# Shaping an antibody Fv against ClpS

The site on ClpS, the ATP-dependent Clp protease adapter protein, poses a problem of mixed chemistry. Its largely helical surface sets greasy methionine, leucine and valine side chains among glutamates, amides and a histidine. A binder has to cover the nonpolar parts without leaving polar groups buried and unpartnered.

Target sequence: MVMVVNTSSPSPGGAAVIEKQSERVRKRSPRYKVLLHNDPVNTMEYVVTTLQQVVPQLSEQDAMAVMLEAHNTGVGLVIVCDLEPAEFYCETLKAKGLTSTLEPES

Starting antibody Fv: VH: EVQLVQSGAEVKKPGSSVKVSCKASGGNFRLSTISWVRQAPGQGLEWMGGIIIVLDTTNYAQKFQGRVTITADESTSTAYMELSSLRSEDTAVYYCARPGGDPFALEIWGQGTLVTVSS VL: NFMLTQPHSVSESPGKTVTISCTRSSGSISGYNVYWYQQRPGSAPTTVIYRGTNRPSGVPDRFSGSIDSSSNSASLTISGLKTEDEADYYCQSTDDSFKIYVFGGGTKLTVL

The two are predicted to dock like this:
């Protein structure tokens, strides 16, 4: 592509630099699911309170729903977020004795 | 220690309703489920329904759908089961039960409430 | 939607071993948690096995649970039978939605 240069950039040598108008829309960074797996050992209260401690944007209701989903189906969705926070949540949940994994949202 | 204490025995006429209470002490009432299980004389255990308290979500066995209502009052740590349109075959001991250490086993049971339906 | 079938009664002598079966009529039993309850006359049930094979604190290790996928059944095994083991025993599991609980018909254990 030699593009239409947006604004003028006159060059006597014949190089009109029309900087390609960069698409200001950047591709969104991939999002990741933080998953909680079924826990055969820890109590309901420990799981719920730990989820809230690690992911403070979760309400008590959210954390309870995640714990129940993990119990009932084998896996519950904790949160969808960018890779770096997802890695932090996943590792911190594991450090507190829960089973957690990541996978891409799509 | 978690304990469940139920209301006393009741004698009811066919066509009426009964509401049995189940007061919890100890534990975290909001983060529990309460199930209702009945047992007719000489018969087995029959799950009627349950409530997930923090979610205010109820589920009922199909047999009781439309006749049973399960509620909870967080301010008094009390769950309720109301059974309407009573018949003689509803004569049973009614239990409430909840999880203990395992999040989903019915480990903690109330003492039971005898409901007698007679004409 | 589904049934859990148990033998109506079993009996055995003190010191011996008994096994109580619980067969699921539809859906693979290994895809659902199975619980076992003991009920003595005049008392509320107590949990003796949870999640198929685990014992709550305070339950003697002579109680054990197992799952057999080939017969689509769970089993409660009580070894070293004692007279205090004489009770009704119920298995329990959930339906496909994991929201509805179903009990087996119960098994009366007599210890002679």
């Amino acid at each position: 592509m030699v593009m239409v240069v947006n604004t003028s950039s006159p060059s006597p040598g014949g190089a009109a630099v029309i900087e390609k108008q960069s698409e200001r829309v950047r591709k969104r960074s991939p999002r990741y699911k933080v998953l909680l797996h079924n826990d055969p050992v820890n109590t309901m209260e420990y799981v719920v309170t730990t989820l809230q401690q690690v992911v403070p944007q979760l309400s008590e209701q959210d954390a309870m729903a995640v714990m129940l989903e993990a119990h009932n189906t084998g896996v519950g969705l904790v949160i969808v977020c960018d890779l770096e926070p997802a890695e932090f949540y996943c590792e911190t949940l594991k450090a507190k004795g829960l089973t957690s994994t990541l996978e891409p949202e799509s | 220690e978690v304990q469940l204490v139920q209301s006393g025995a009741e004698v009811k006429k066919p066509g009426s309703s009964v509401k049995v209470s189940c007061k919890a002490s100890g534990g975290n009432f909001r983060l529990s489920t309460i199930s209702w299980v009945r047992q007719a004389p000489g018969q087995g255990l029959e799950w009627m329904g349950g409530i997930i308290i923090v979610l205010d979500t109820t589920n009922y066995a199909q047999k009781f759908q439309g006749r049973v209502t399960i509620t909870a009052d967080e301010s008094t740590s009390t769950a309720y089961m109301e059974l309407s349109s009573l018949r003689s075959e509803d004569t049973a001991v009614y239990y409430c039960a909840r999880p203990g250490g395992d999040p989903f086993a019915l480990e903690i049971w109330g003492q039971g409430t005898l409901v007698t339906v007679s004409s | 939607n589904f049934m859990l079938t148990q033998p109506h009664s079993v009996s055995e002598s003190p010191g011996k071993t008994v096994t109580i079966s619980c067969t699921r009529s539809s859906g693979s039993i290994s895809g659902y948690n199975v619980y076992w309850y003991q009920q003595r006359p005049g008392s509320a049930p107590t949990t003796v096995i949870y999640r198929g094979t685990n014992r709550p604190s305070g339950v003697p290790d002579r109680f054990s649970g197992s799952i057999d996928s080939s017969s689509n059944s769970a089993s409660l095994t009580i070894s070293g039978l004692k007279t205090e083991d004489e009770a009704d025993y119920y298995c329990q599991s959930t339906d496909d939605s994991f929201k509805i609980y179903v009990f087996g018909g119960g098994t009366k254990l007599t210890v002679l």

Residues are numbered sequentially along each chain, not by an antibody convention, and binder residues are marked VH or VL. All structures and binding changes here are computed predictions, not measurements. Each candidate is built from and compared with the working design, the best one so far.

## 1. VH S32L

VH Ser32, in CDR-H1, has no stable contact with the target. The predicted binding outcome for S32L, relative to the starting design, is a loss.

Leucine finds no partner either, and VH Phe104 loses contact with target Leu68. The extra bulk may disturb neighbouring loops. Serine stays.

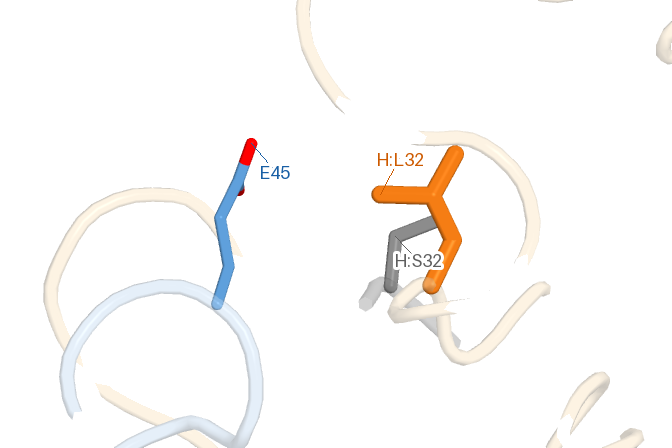
VH S32L near target Glu45, with the old binder laid onto the new pose, the old side chain gray, the new one orange and target residues blue. Here and below, any dashes link polar atoms that lie close in one sampled model; the text goes by what most predictions agree on, which may be fewer bonds.

## 2. VL R51D

VL Arg51, in CDR-L2, rests against target Pro40. In this model, R51D appears to leave the binder better at binding ClpS.

Aspartate only grazes target His71. Elsewhere, VH Gly101 gains a backbone-to-backbone hydrogen bond with target Met44, while VH Ile52 leaves target Leu68. Removing the long arginine may give CDR-H3 room to settle. R51D joins the working design.

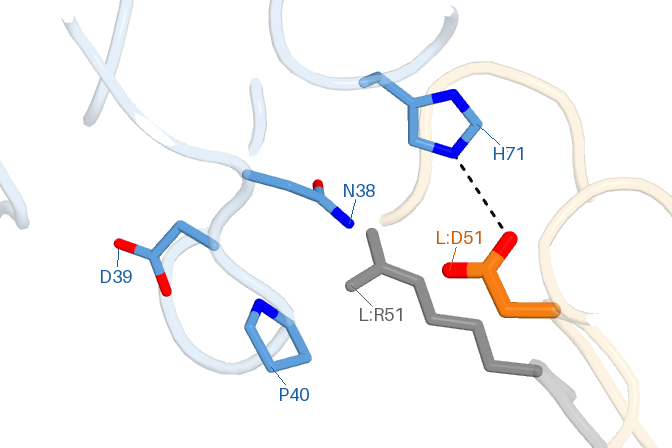
VL R51D with target Asn38, Asp39, Pro40 and His71.

## 3. VL F98Y

VL Phe98, in CDR-L3, lies against target Asn72. Put simply, F98Y is predicted to make the binder stick less tightly.

Tyrosine keeps that contact and adds a hydrogen bond to the same residue's backbone, so the contacts do not explain the loss. Stripping water from the hydroxyl may cost more than the bond returns. Phenylalanine stays.

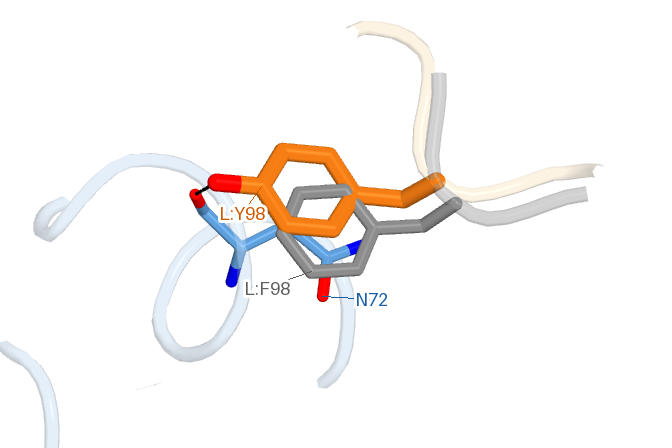
VL F98Y beside target Asn72.

## 4. VH F104K

VH Phe104, in CDR-H3, covers target Leu68, His71 and Asn72. In the F104K mutant, predicted binding is greatly diminished.

The model cannot place this candidate reliably, so its contacts are unknown. A flexible, charged lysine is probably a poor substitute for a broad ring here. The replacement is dropped.

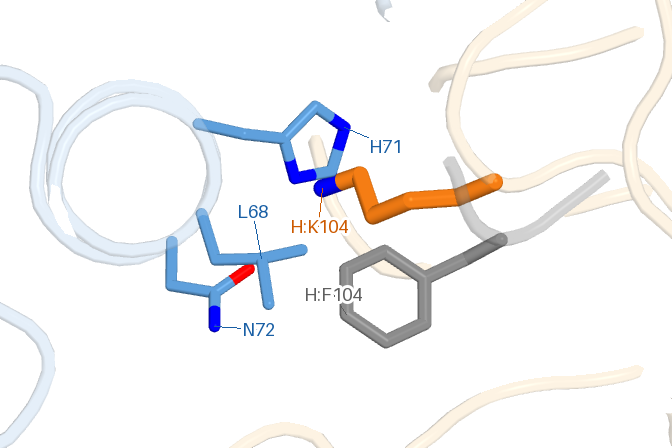
VH F104K laid onto the earlier design's pose, with target Leu68, His71 and Asn72.

## 5. VH D102E + VL Y32G

VH Asp102, in CDR-H3, hydrogen-bonds to target His71, while VL Tyr32, in CDR-L1, brushes target His71 and Asn72. Introduced together, these replacements are a large setback for predicted binding.

Glutamate loses the bond and merely skims target Pro40, and glycine holds no contact. VH Phe104 also leaves target Asn72, although other contacts form. Either the longer acid or the missing ring could be responsible, and neither change is kept.

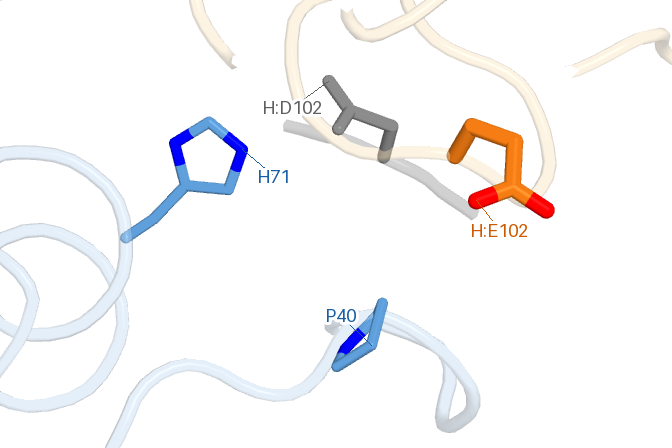
VH D102E with target Pro40 and His71.

## 6. VH R30L

VH Arg30, in CDR-H1, lies along target Glu60 and forms a salt bridge with it. Against the working design, the computed outcome for R30L is a large loss.

Leucine touches target Met64 instead, and the binder sits in a different pose. The charge pair probably helps orient the Fv, which a hydrocarbon side chain cannot do in the same way. Arginine stays.

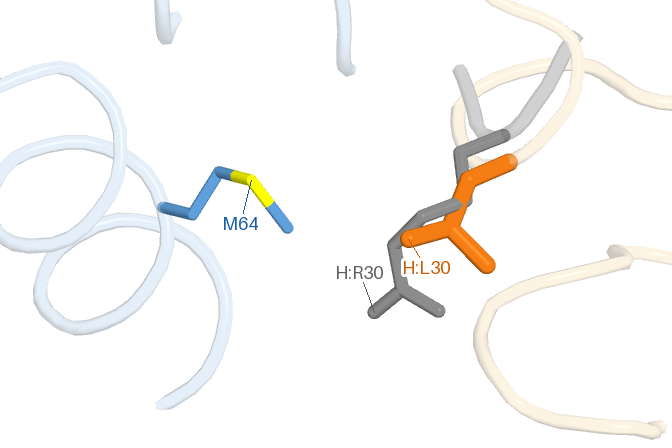
VH R30L near target Met64, with the old binder laid onto the new pose.

## 7. VH D102T + P103W

VH Asp102 bonds to target His71, and its CDR-H3 neighbour Pro103 sits against target Met67 and His71. In this model, the pair of replacements appears to leave the binder far worse at binding.

Threonine has no lasting contact. Tryptophan reaches target Asp39, Met44, Val47, Met67 and His71, and hydrogen-bonds to the target backbone at Asp39 and Asn42. Yet the bond from VH Gly101 to target Met44 disappears, suggesting that the new contacts come at the expense of loop fit. Both replacements are dropped.

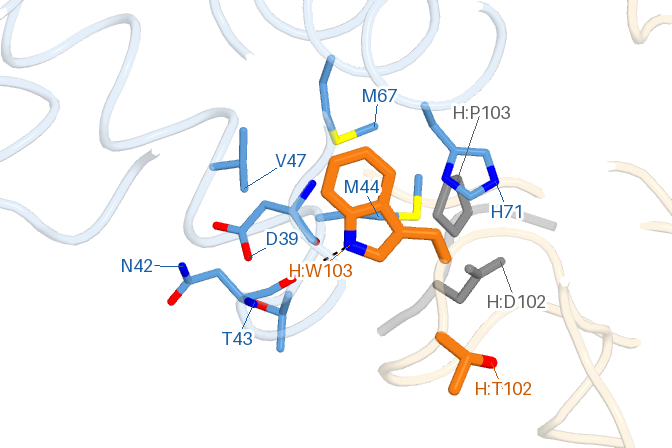
VH D102T + P103W with target residues including Asp39, Asn42, Met44, Met67 and His71.

## 8. VH F104Y + VL D51Q

VH Phe104 meets target Leu68, His71 and Asn72, while VL Asp51 just reaches that histidine. This combination is expected to make the binder stick far less tightly.

No dependable pose emerges, so contacts cannot explain the result, and the effects of the added hydroxyl and the longer amide cannot be separated. The working design is unchanged.

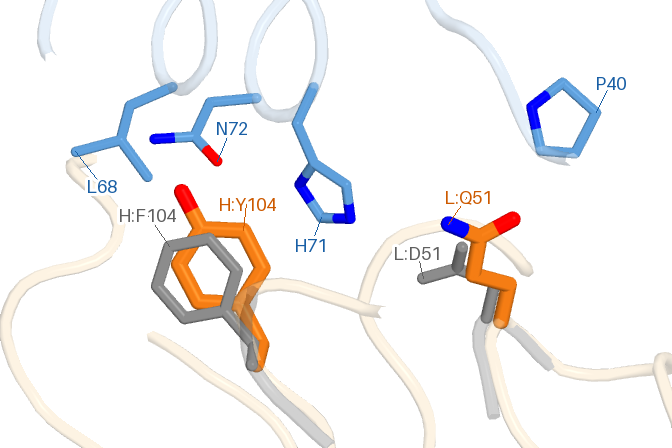
VH F104Y + VL D51Q laid onto the earlier design's pose, with target Pro40, Leu68, His71 and Asn72.

## 9. VH P103L

VH Pro103 contacts target Met67 and His71. With P103L alone, modelled binding is sharply diminished.

Leucine touches target Met44 and His71, but the hydrogen bonds to those residues from VH Gly101 and Asp102 both vanish. New CDR-H2 contacts with target Ala65 and Leu68 do not compensate. Proline restricts backbone rotation and probably holds CDR-H3 in a fitting shape. It stays.

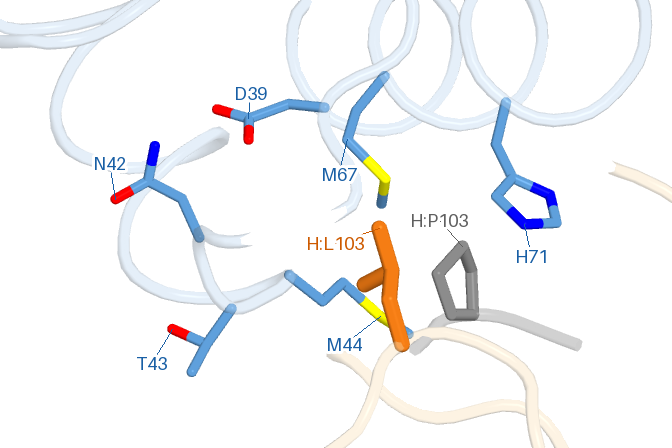
VH P103L with target residues including Met44, Met67 and His71, the old binder laid onto the new pose.

## 10. VH T33I

VH Thr33, in CDR-H1, makes no consistent target contact. Introduced into this binder, T33I is a predicted improvement for binding.

Isoleucine nestles against target Met44 and Met64. It is branched like threonine but larger and nonpolar, so it plausibly fills a greasy gap without disturbing the loop. T33I is carried forward.

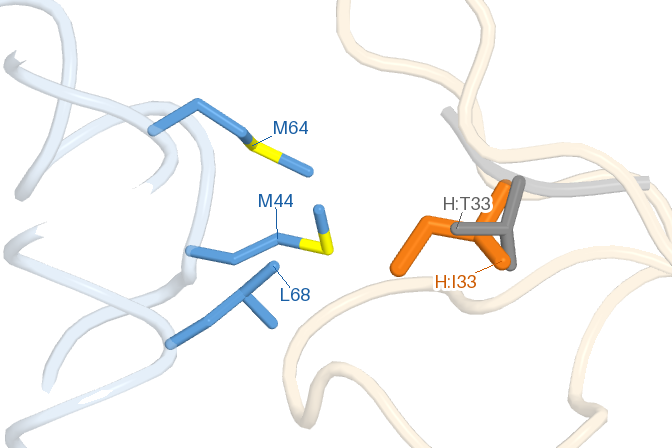
VH T33I with target Met44, Met64 and Leu68.

## 11. VH G27N

VH Gly27, in CDR-H1, makes glancing contact with target Glu45. The predicted binding outcome for G27N, compared with the working design, is a wash.

The new asparagine has no steady partner, although neighbouring VH Asn28 now touches and hydrogen-bonds to target Glu45. That bond may simply replace one to water. Glycine stays.

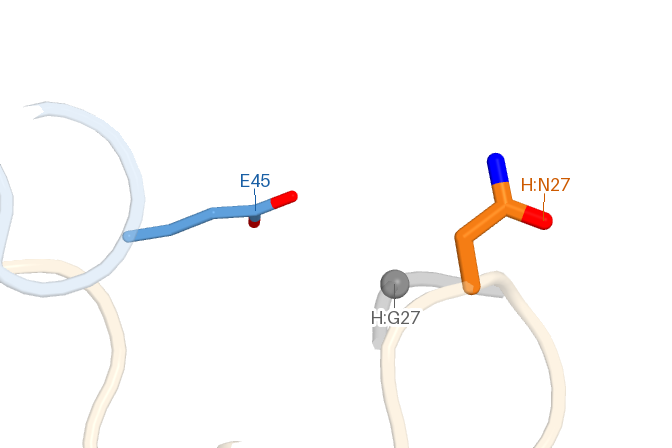
VH G27N near target Glu45.

## 12. VH R30K

VH Arg30 holds the salt bridge to target Glu60. In this model, R30K appears to leave the binder no better or worse at binding.

Lysine preserves both the bridge and the close contact. Set beside R30L, this suggests that the position needs a long, positive side chain more than arginine specifically. The working design keeps arginine.

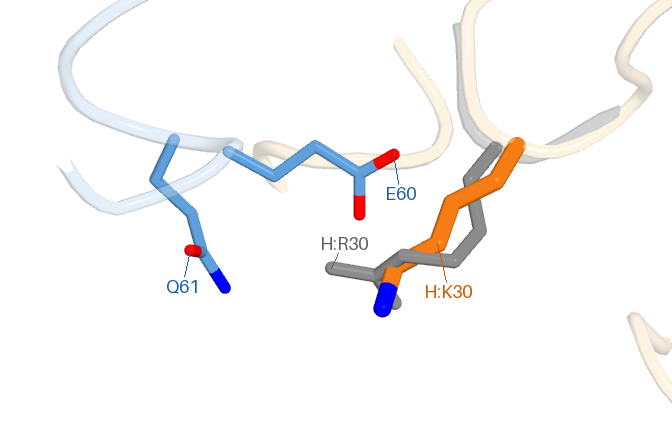
VH R30K with target Glu60 and Gln61.

## 13. VL D51S

VL Asp51 lightly touches target His71. Put simply, D51S is predicted to leave the binder sticking about as before.

Serine makes the same faint contact. The benefit of R51D therefore probably comes from trading arginine for something small, rather than from adding negative charge. Aspartate stays.

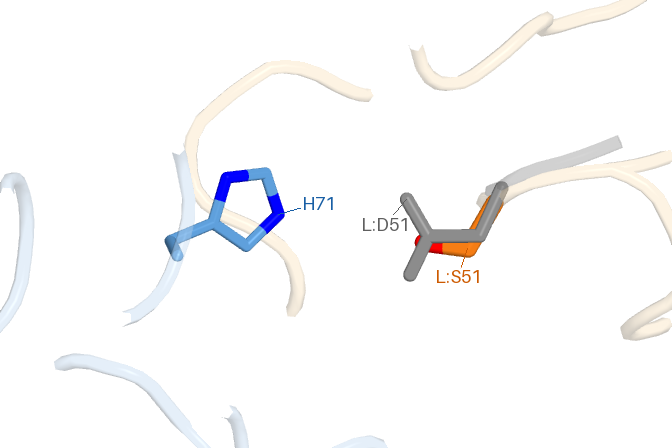
VL D51S beside target His71.

## 14. VH D102S + F104Y

VH Asp102 hydrogen-bonds to target His71, and VH Phe104 spans target Leu68, His71 and Asn72. In the double mutant, predicted binding is enhanced.

Serine only brushes target Met44 and His71, while tyrosine lies against target His71 and Asn72 and hydrogen-bonds to the latter. VH Asn28 gains a bond to target Glu60, and VH Pro103 leaves target Met67. A ring bearing a hydroxyl may suit this polar patch, but neither replacement is tested alone. Because F104Y also features in candidate 8, its effect may depend on its partner, or VL D51Q may account for that loss. Both replacements are kept.

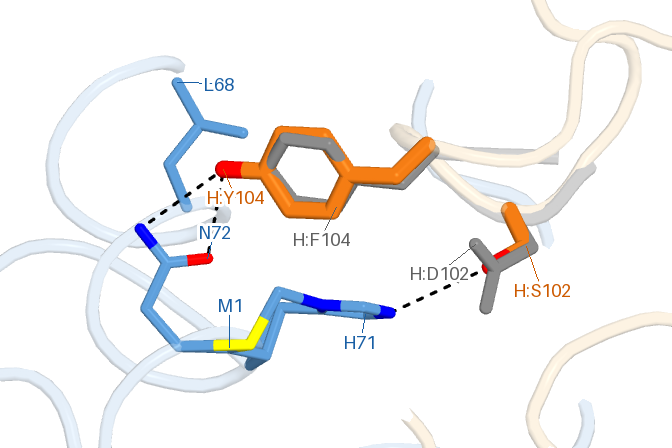
VH D102S + F104Y with target residues including Leu68, His71 and Asn72.

## 15. VH I33T + VL F98G

VH Ile33 contacts target Met44 and Met64, and VL Phe98 leans on target Asn72. Introduced together, the replacements are a large setback for computed binding.

Threonine loses hold of both methionines, and glycine scarcely reaches target Asn72. Contacts gained elsewhere, including a backbone hydrogen bond between VL Ser97 and that asparagine, do not compensate. Lost nonpolar surface is the likely cause, consistent with candidate 10, though the glycine's share is unknown. Neither replacement is kept.

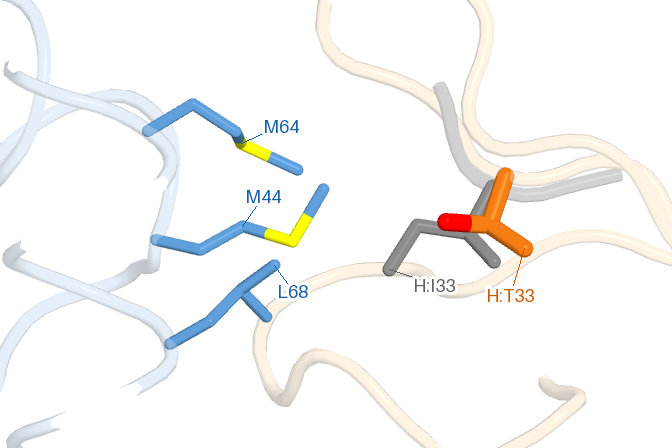
VH I33T with target Met44, Met64 and Leu68.

## What ClpS asks of a binder

The best design overall is candidate 14, carrying VH T33I + D102S + F104Y and VL R51D. It is predicted to bind far better than the start, and its interface is modelled with confidence.

Final sequence: VH: EVQLVQSGAEVKKPGSSVKVSCKASGGNFRLSIISWVRQAPGQGLEWMGGIIIVLDTTNYAQKFQGRVTITADESTSTAYMELSSLRSEDTAVYYCARPGGSPYALEIWGQGTLVTVSS VL: NFMLTQPHSVSESPGKTVTISCTRSSGSISGYNVYWYQQRPGSAPTTVIYDGTNRPSGVPDRFSGSIDSSSNSASLTISGLKTEDEADYYCQSTDDSFKIYVFGGGTKLTVL

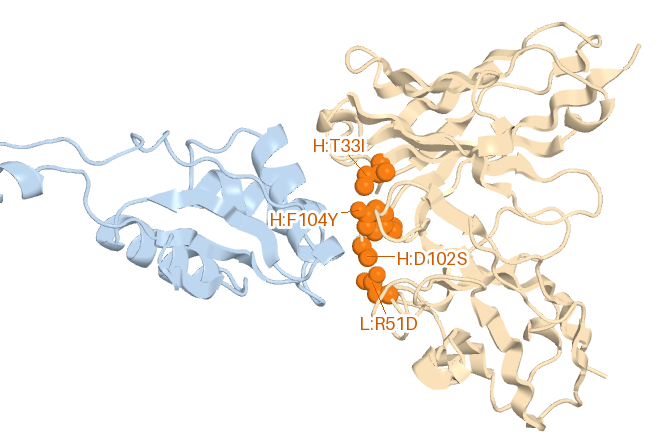
The final complex, with ClpS pale blue, the binder pale orange and side chains that differ from the start as orange spheres.

The predictions favor an interface carried mainly by VH. Target Glu60 calls for a positive partner, arginine or lysine, at VH position 30. The patch around target Met44, Val48 and Met64 suits nonpolar side chains, with VH Ile33 joining VH Leu31, Val54, Leu55 and Pro99. In CDR-H3, the model prefers VH Pro103, with the VH Gly101 backbone bonded to target Met44.

Near target His71 and Asn72, the predictions favor aromatic rings: tyrosine at VH 104, paired with serine at VH 102, and phenylalanine over tyrosine at VL 98. VL 51 does best with a small residue such as aspartate or serine.

They disfavor leucine at VH 30 or 32, bulky substitutes for VH Pro103 and lysine at VH 104. Added contacts alone are a poor guide, since several candidates gain them and still lose predicted binding.